The surface this binder covers on an NHL repeat-containing protein from Bdelloidea is mostly β-strand: an extended stretch near the N-terminus and, beside it, a patch of aliphatic and aromatic side chains with backbone groups available for hydrogen bonding. All structures and binding effects here are computed predictions, not laboratory measurements.

The target sequence: MGDYHQVTKQSLDDANTITTIAGTNFAGSASNMLNTPYGIFVDNNFNLYVADCGNNRVQFFLFGESEGTTVAGSEAAISFPLSCPTAVTVDGADYLFIVDSGNNRIIKSSAEGFQCVIGCSTAYGSAADQLASPWTLAFDHQGSIFVADTNNGRLQKFDIATNSCGESNHI

The starting minibinder, 66 residues long: MSLIAALRKKLPGAKVLDVIYVIPLPSPDDDVRGQVIVAVRENGRVRIVNFSLIGRDDDGNVRFAR

Predicted starting complex, target first:
Amino acid sequence: MGDYHQVTKQSLDDANTITTIAGTNFAGSASNMLNTPYGIFVDNNFNLYVADCGNNRVQFFLFGESEGTTVAGSEAAISFPLSCPTAVTVDGADYLFIVDSGNNRIIKSSAEGFQCVIGCSTAYGSAADQLASPWTLAFDHQGSIFVADTNNGRLQKFDIATNSCGESNHI
Amino acid sequence: MSLIAALRKKLPGAKVLDVIYVIPLPSPDDDVRGQVIVAVRENGRVRIVNFSLIGRDDDGNVRFAR
């Protein structure tokens, strides 16, 4: 029996203490619960972002708090529907990038809300502007996006000058 | 190589303090996907390093990218 539906911290001091820092051992949608979480990100203030796939949301937990706030998804302050987000990262300008895996797309937050930046037809496919169950993303030194386009078996690069959904902004 | 040993190899010169992770639901293929976050002390300062888990090598050890 593993520790599911939660984010675990193992402290490597002389006790090797294991604690739950978000979620519980049971799936749920309450603010202190998670359902099938996959990706996590910790910022420089030790706050936690969780891609909460089974609840179609990204949760945010302040350092030391067990109650989270929905920062992306239908229940967020600015509502934007997601389907099994699998990864979340935060750029140097504090904007979220979300792998919206169930919709085969990458979503970016901004001051005005959320918008698709890659895979914006949402079609599952292998064309250059399509994704197939993407799993994670990373940025290179120049701000280009690499997407693990898992079911196409490829790592897709989107350059800073490339516009996948009508946006030509550097990320 | 264990996860902790692999993380220490990836972070030479840093003392690993905490490892933060998610255990995904079991699957028949034992597919490993997710992220591992490491808090380290380096030069008297604490910093956060985020790793993506991207599968297993031929010996069954978890592979990751940064």

At the outset, the binder's first strand pairs with the target, its L17, V19 and Y21 making backbone hydrogen bonds to target L12, Q10 and T8. Its second and third strands lie across target I40, F41 and V42. Each trial makes one or more replacements in the incumbent, the best binder so far, and is judged against it.

Trial 1 introduces A65L, and the binder's hold is predicted to loosen. The loop alanine has no lasting contact with the target, and leucine only grazes target L155, while binder V22 loses target V7. The added hydrophobic bulk seems to find too little to rest against in this setting.

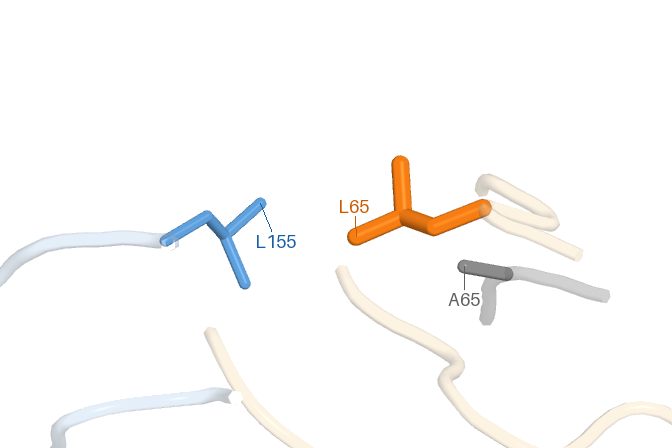
A65L near target L155, with the old side chain in gray, the new one in orange and target residues in blue. Each close-up shows one of several predicted models, with close polar atoms joined by dashes; the text counts only contacts that most of the models share.

In trial 2, N50M appears to compromise predicted binding severely. N50, on the binder's third strand, lies against target F41 and hydrogen-bonds to the backbone of target V42. With methionine, no reliable complex emerges. The likely cost is the amide, since a thioether is a poor partner for a backbone polar group.

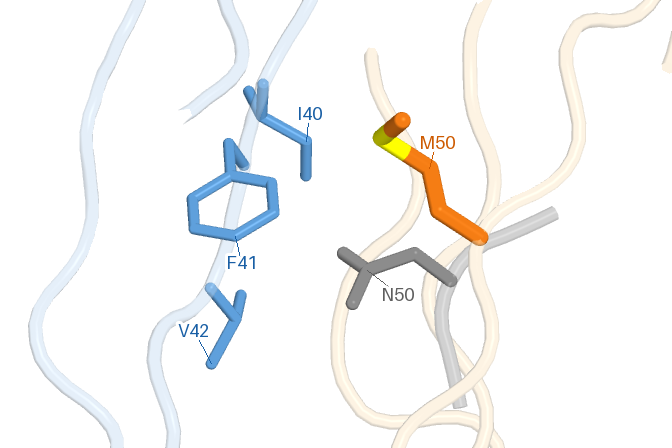
N50M beside target I40, F41 and V42.

With P26Y/N50M, trial 3, binding is expected to decrease. The loop proline rests on target Y4, whereas tyrosine finds no stable partner, and M50 trades the asparagine's contacts for a brush with target I40. Binder I23 gains a backbone hydrogen bond with target Q6. That might be why the pair suffers less than N50M alone, but it does not make up the deficit.

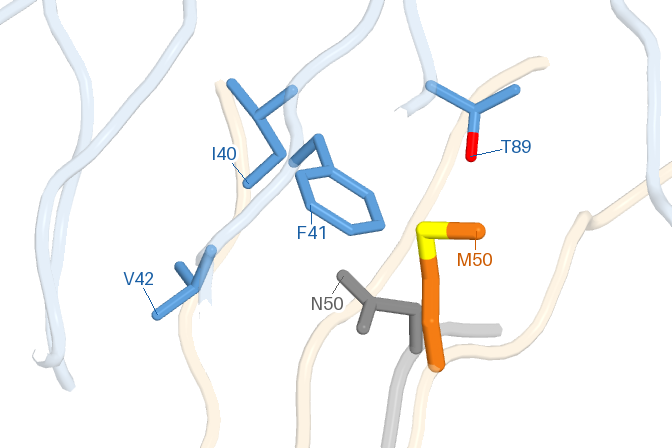
N50M, from P26Y/N50M, with target I40, F41, V42 and T89.

Trial 4 installs N50L, and the modelled grip loosens greatly. The contacts with target F41 and V42 give way to an uncertain placement of the whole binder. Leucine is close to asparagine in size and branching but cannot hydrogen-bond through its side chain, which again points to the amide.

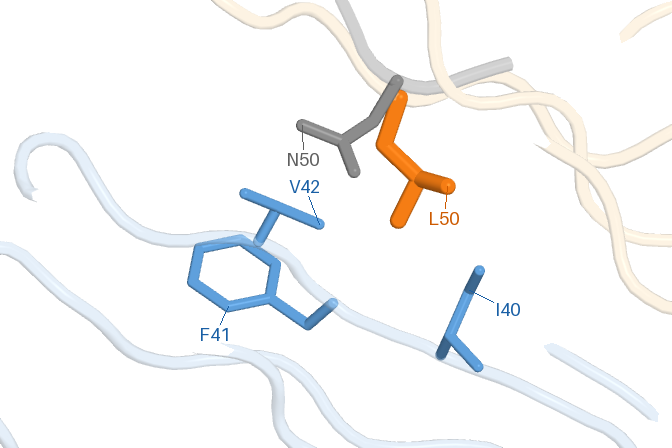
N50L beside target I40, F41 and V42.

G34W, in trial 5, appears to do heavy damage to computed binding. The loop glycine sits just within reach of target Y38 and W135, and the tryptophan variant has no dependable binding mode. There may be no room for an indole, or the loop may need backbone angles that glycine adopts most easily.

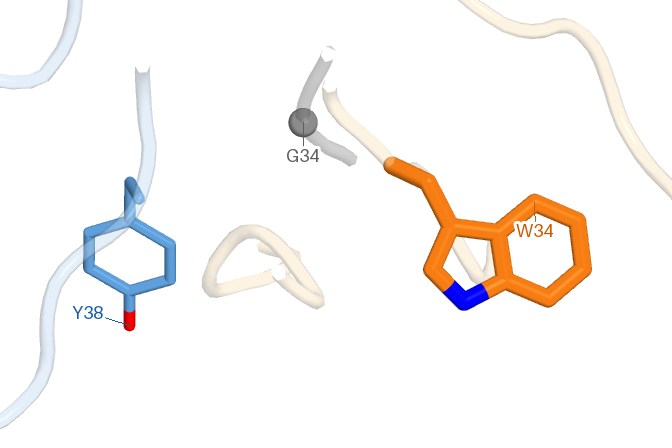
G34W laid onto the earlier design's pose, near target Y38.

For trial 6, D18Y/Y21I, binding is expected to fall far below the incumbent's. On the binder's first strand, D18 touches target K9 and hydrogen-bonds to target S11, while Y21 both pairs with and leans on target T8. The variant cannot be placed with confidence. Losing either the carboxylate or the aromatic packing could matter, and the pair does not separate them.

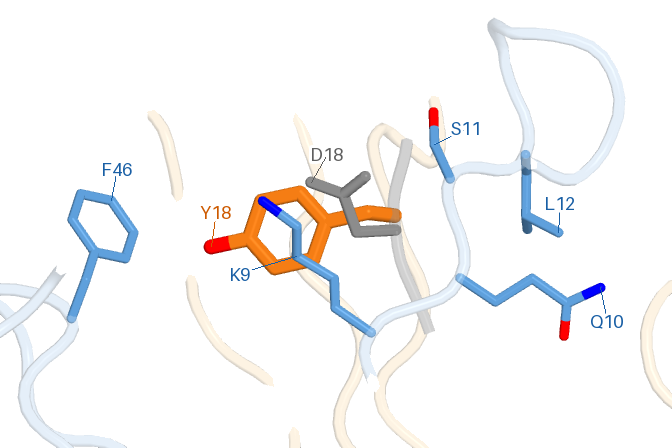
D18Y with target K9, Q10, S11, L12 and F46.

With I37M in place for trial 7, the predicted hold stays about the same. On the second strand, isoleucine spans target I40, F41 and V42, and methionine keeps only V42. Meanwhile binder Q35 gains packing against target G39 and A87, and binder S52 a hydrogen bond to target T136. The gains may offset the losses, and the incumbent keeps I37.

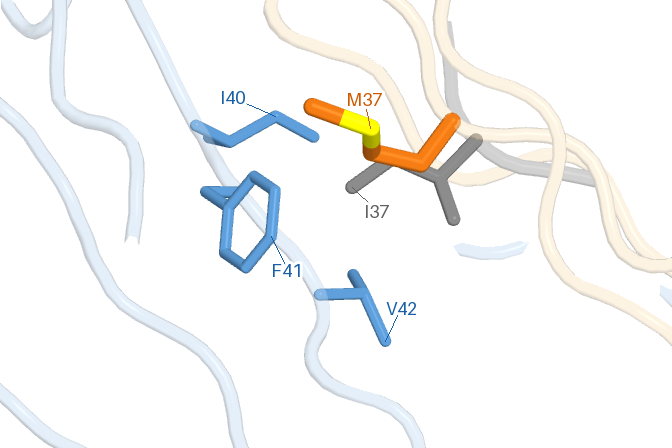
I37M against target I40, F41 and V42.

In trial 8, V16W appears to undercut predicted binding badly. This first-strand valine shares target L12 with I4 of the binder's helix, and tryptophan leaves no convincing complex. A large, rigid ring probably overfills a spot that suits a compact side chain.

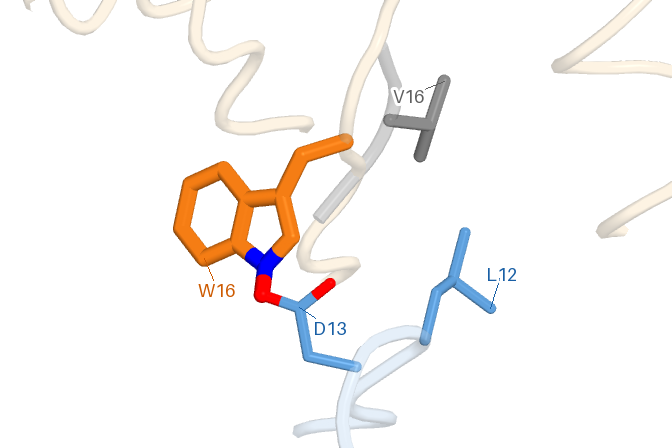
V16W near target L12 and D13.

Trial 9 combines Q35S/I48L, and binding is expected to decline. Binder Q35 lies on target I40 and hydrogen-bonds to its backbone, whereas serine only packs against target G39. Binder I48 touches target V42 and F46, but leucine retains just V42. Both replacements give something up, so neither can be blamed alone.

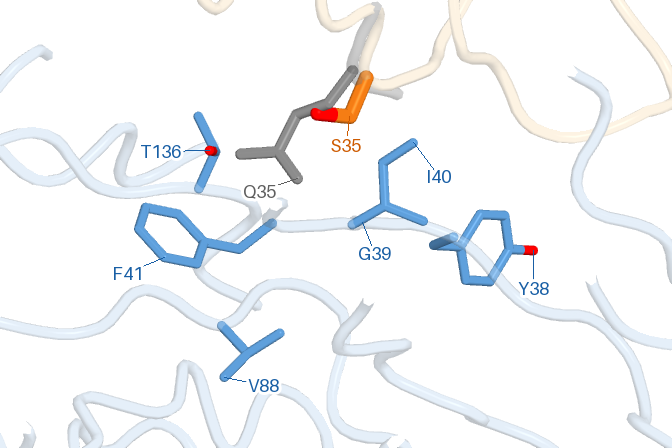
Q35S among target Y38, G39, I40, F41, V88 and T136.

Given Q35R in trial 10, the hold is predicted to weaken drastically. Where glutamine bonds to the backbone of target I40, arginine yields no trustworthy arrangement. Taken with the serine variant, this suggests the site suits a neutral amide of glutamine's reach, with serine too short and arginine too long or unwelcome for its charge.

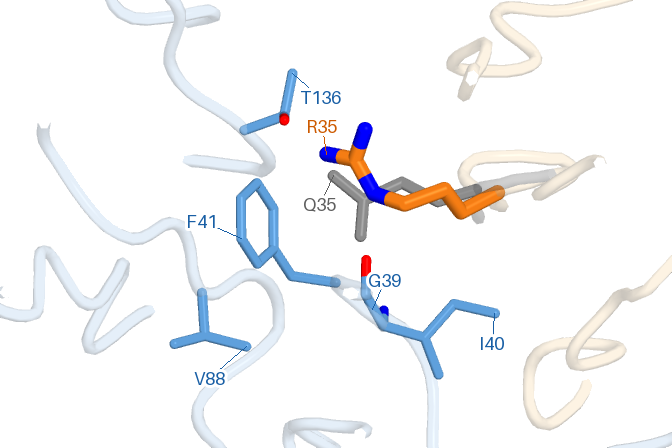
Q35R laid onto the earlier design's pose, with target G39, I40, F41, V88 and T136.

P24L/S52T, trial 11, appears to impair modelled binding sharply. Binder P24 sits against target Y38, and binder S52 skims target T136. The variant's position on the target is uncertain. Freeing the loop from proline's constraint or crowding the third strand with a methyl group could be responsible, but the contacts do not say which.

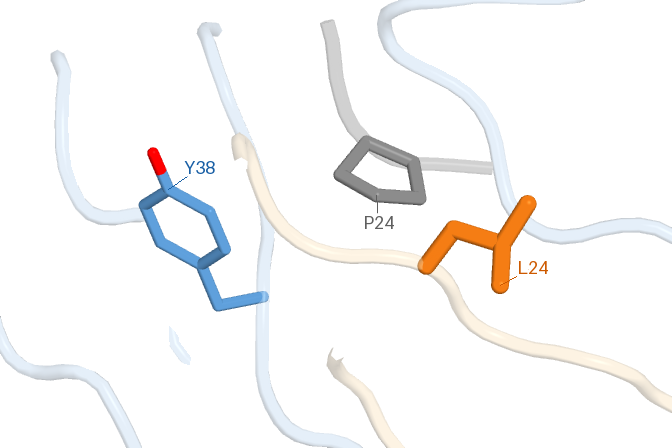
P24L laid onto the earlier design's pose, beside target Y38.

With I23S, trial 12, binding is expected to increase greatly. The loop isoleucine leans on target Y4. Serine instead hydrogen-bonds to target T8 and pairs its backbone with target Q6, extending the strand pairing. Binder L25 and P26 also let go of target Y4, while binder Q35 adds contacts with target G39, A87 and T89. The Q6 bond also forms with isoleucine in trials 3 and 9, so the polar link to T8 looks like the distinguishing feature. S23 is carried forward.

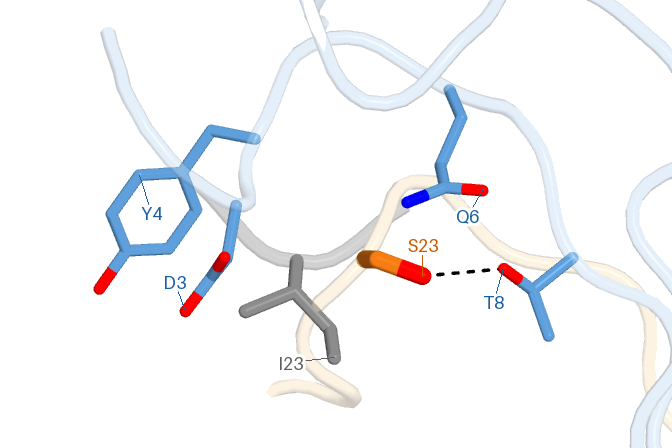
I23S with target D3, Y4, Q6 and T8.

Trial 13 adds R66N, and the predicted hold tightens. The binder's terminal arginine only brushes target A138 and F139, whereas asparagine settles against A138. Binder S52 gains a hydrogen bond to target T136 and binder D18 packs against target S11, although binder K15 loses its salt bridge to target D13. A shorter, neutral side chain may let the tail seat more closely. N66 joins the incumbent.

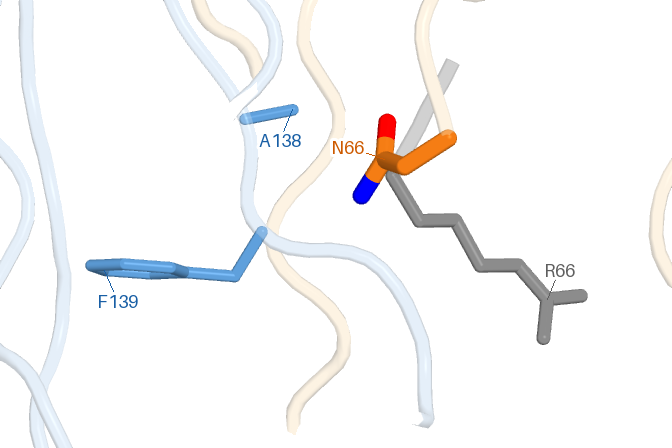
R66N near target A138 and F139, with the old binder laid onto the new pose.

In trial 14, S23H appears neutral for computed binding. Histidine preserves serine's hydrogen bonds with target Q6 and T8, adds a backbone bond with target H5, and packs more widely, including on target Y4. Elsewhere some contacts lapse, such as the bond from binder Q35 to target T89. Hydrogen bonding, more than small size, seems to be what this position rewards. Serine stays.

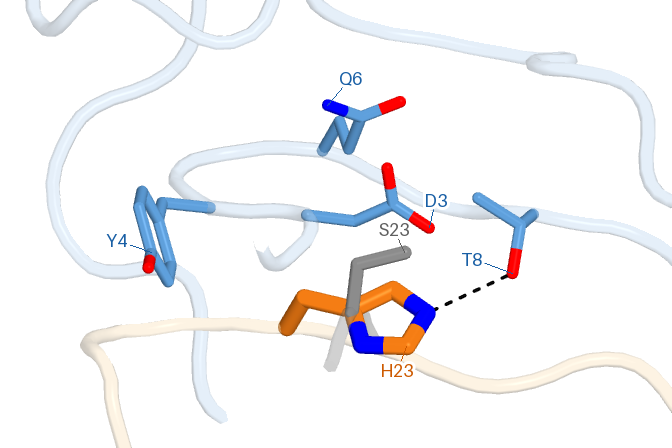
S23H with target D3, Y4, Q6 and T8.

For N50S/N66T, trial 15, binding is expected to drop steeply. Neither new residue keeps a steady contact, so the binder gives up target F41 and V42 at position 50 and target A138 at position 66. Serine is polar but probably too short to stand in for N50. That agrees with the earlier replacements there, though threonine may share the blame.

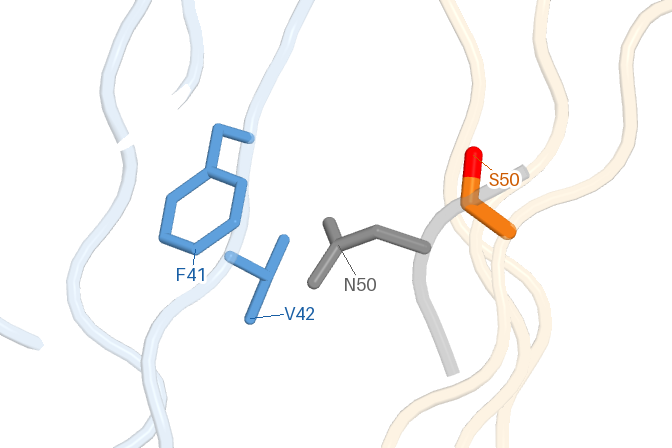
N50S beside target F41 and V42.

Trial 16 brings A39I/A65L, and the grip is predicted to tighten. On the second strand, A39 has no persistent partner, but isoleucine reaches target F46. Binder A65 lightly touches target A138 and L155, while leucine nestles among target T136, L137, A138, F146 and L155. Both replacements plausibly bury more nonpolar surface, and both are kept. Since A65L alone fares worse in the starting design, its fit here may depend on the intervening changes or on I39, and the credit cannot be divided.

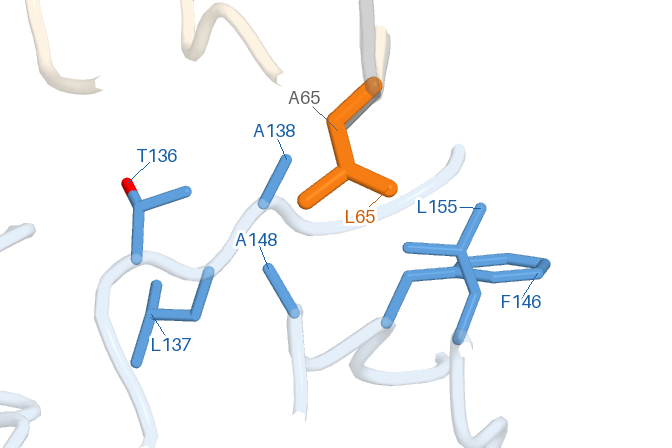
A65L among target T136, L137, A138, F146, A148 and L155.

The best design of the series carries I23S/A39I/A65L/R66N. Its interface is modelled with confidence, and it is predicted to bind far better than the start.

Its sequence: MSLIAALRKKLPGAKVLDVIYVSPLPSPDDDVRGQVIVIVRENGRVRIVNFSLIGRDDDGNVRFLN

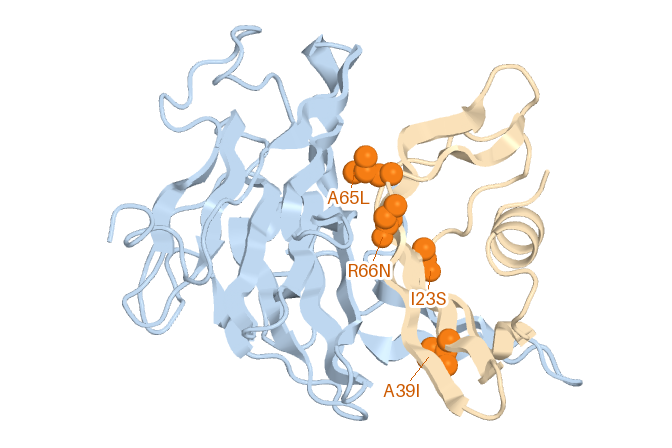
The whole final complex, with the target in pale blue, the binder in pale orange and the side chains that differ from the start as orange spheres.

The predictions favor a binder whose first strand pairs with the target from L12 back to Q6, ending in a hydrogen-bonding side chain, serine or histidine, at binder position 23. In the middle they favor two neutral amides, binder Q35 and N50, that reach the target backbone at I40 and V42. Around these belong medium-sized hydrophobic residues: valine at 16 against target L12, isoleucine or methionine at 37 against target V42, and isoleucine at 48 against target V42 and F46. At the binder's tail, asparagine at 66 is preferred to arginine, and in that background I39 and L65 together extend the packing at target F46 and around target F146. The things to avoid are tryptophan at binder positions 16 and 34, arginine at 35 and loss of the amide at 50, along with the combinations D18Y/Y21I, Q35S/I48L and P24L/S52T.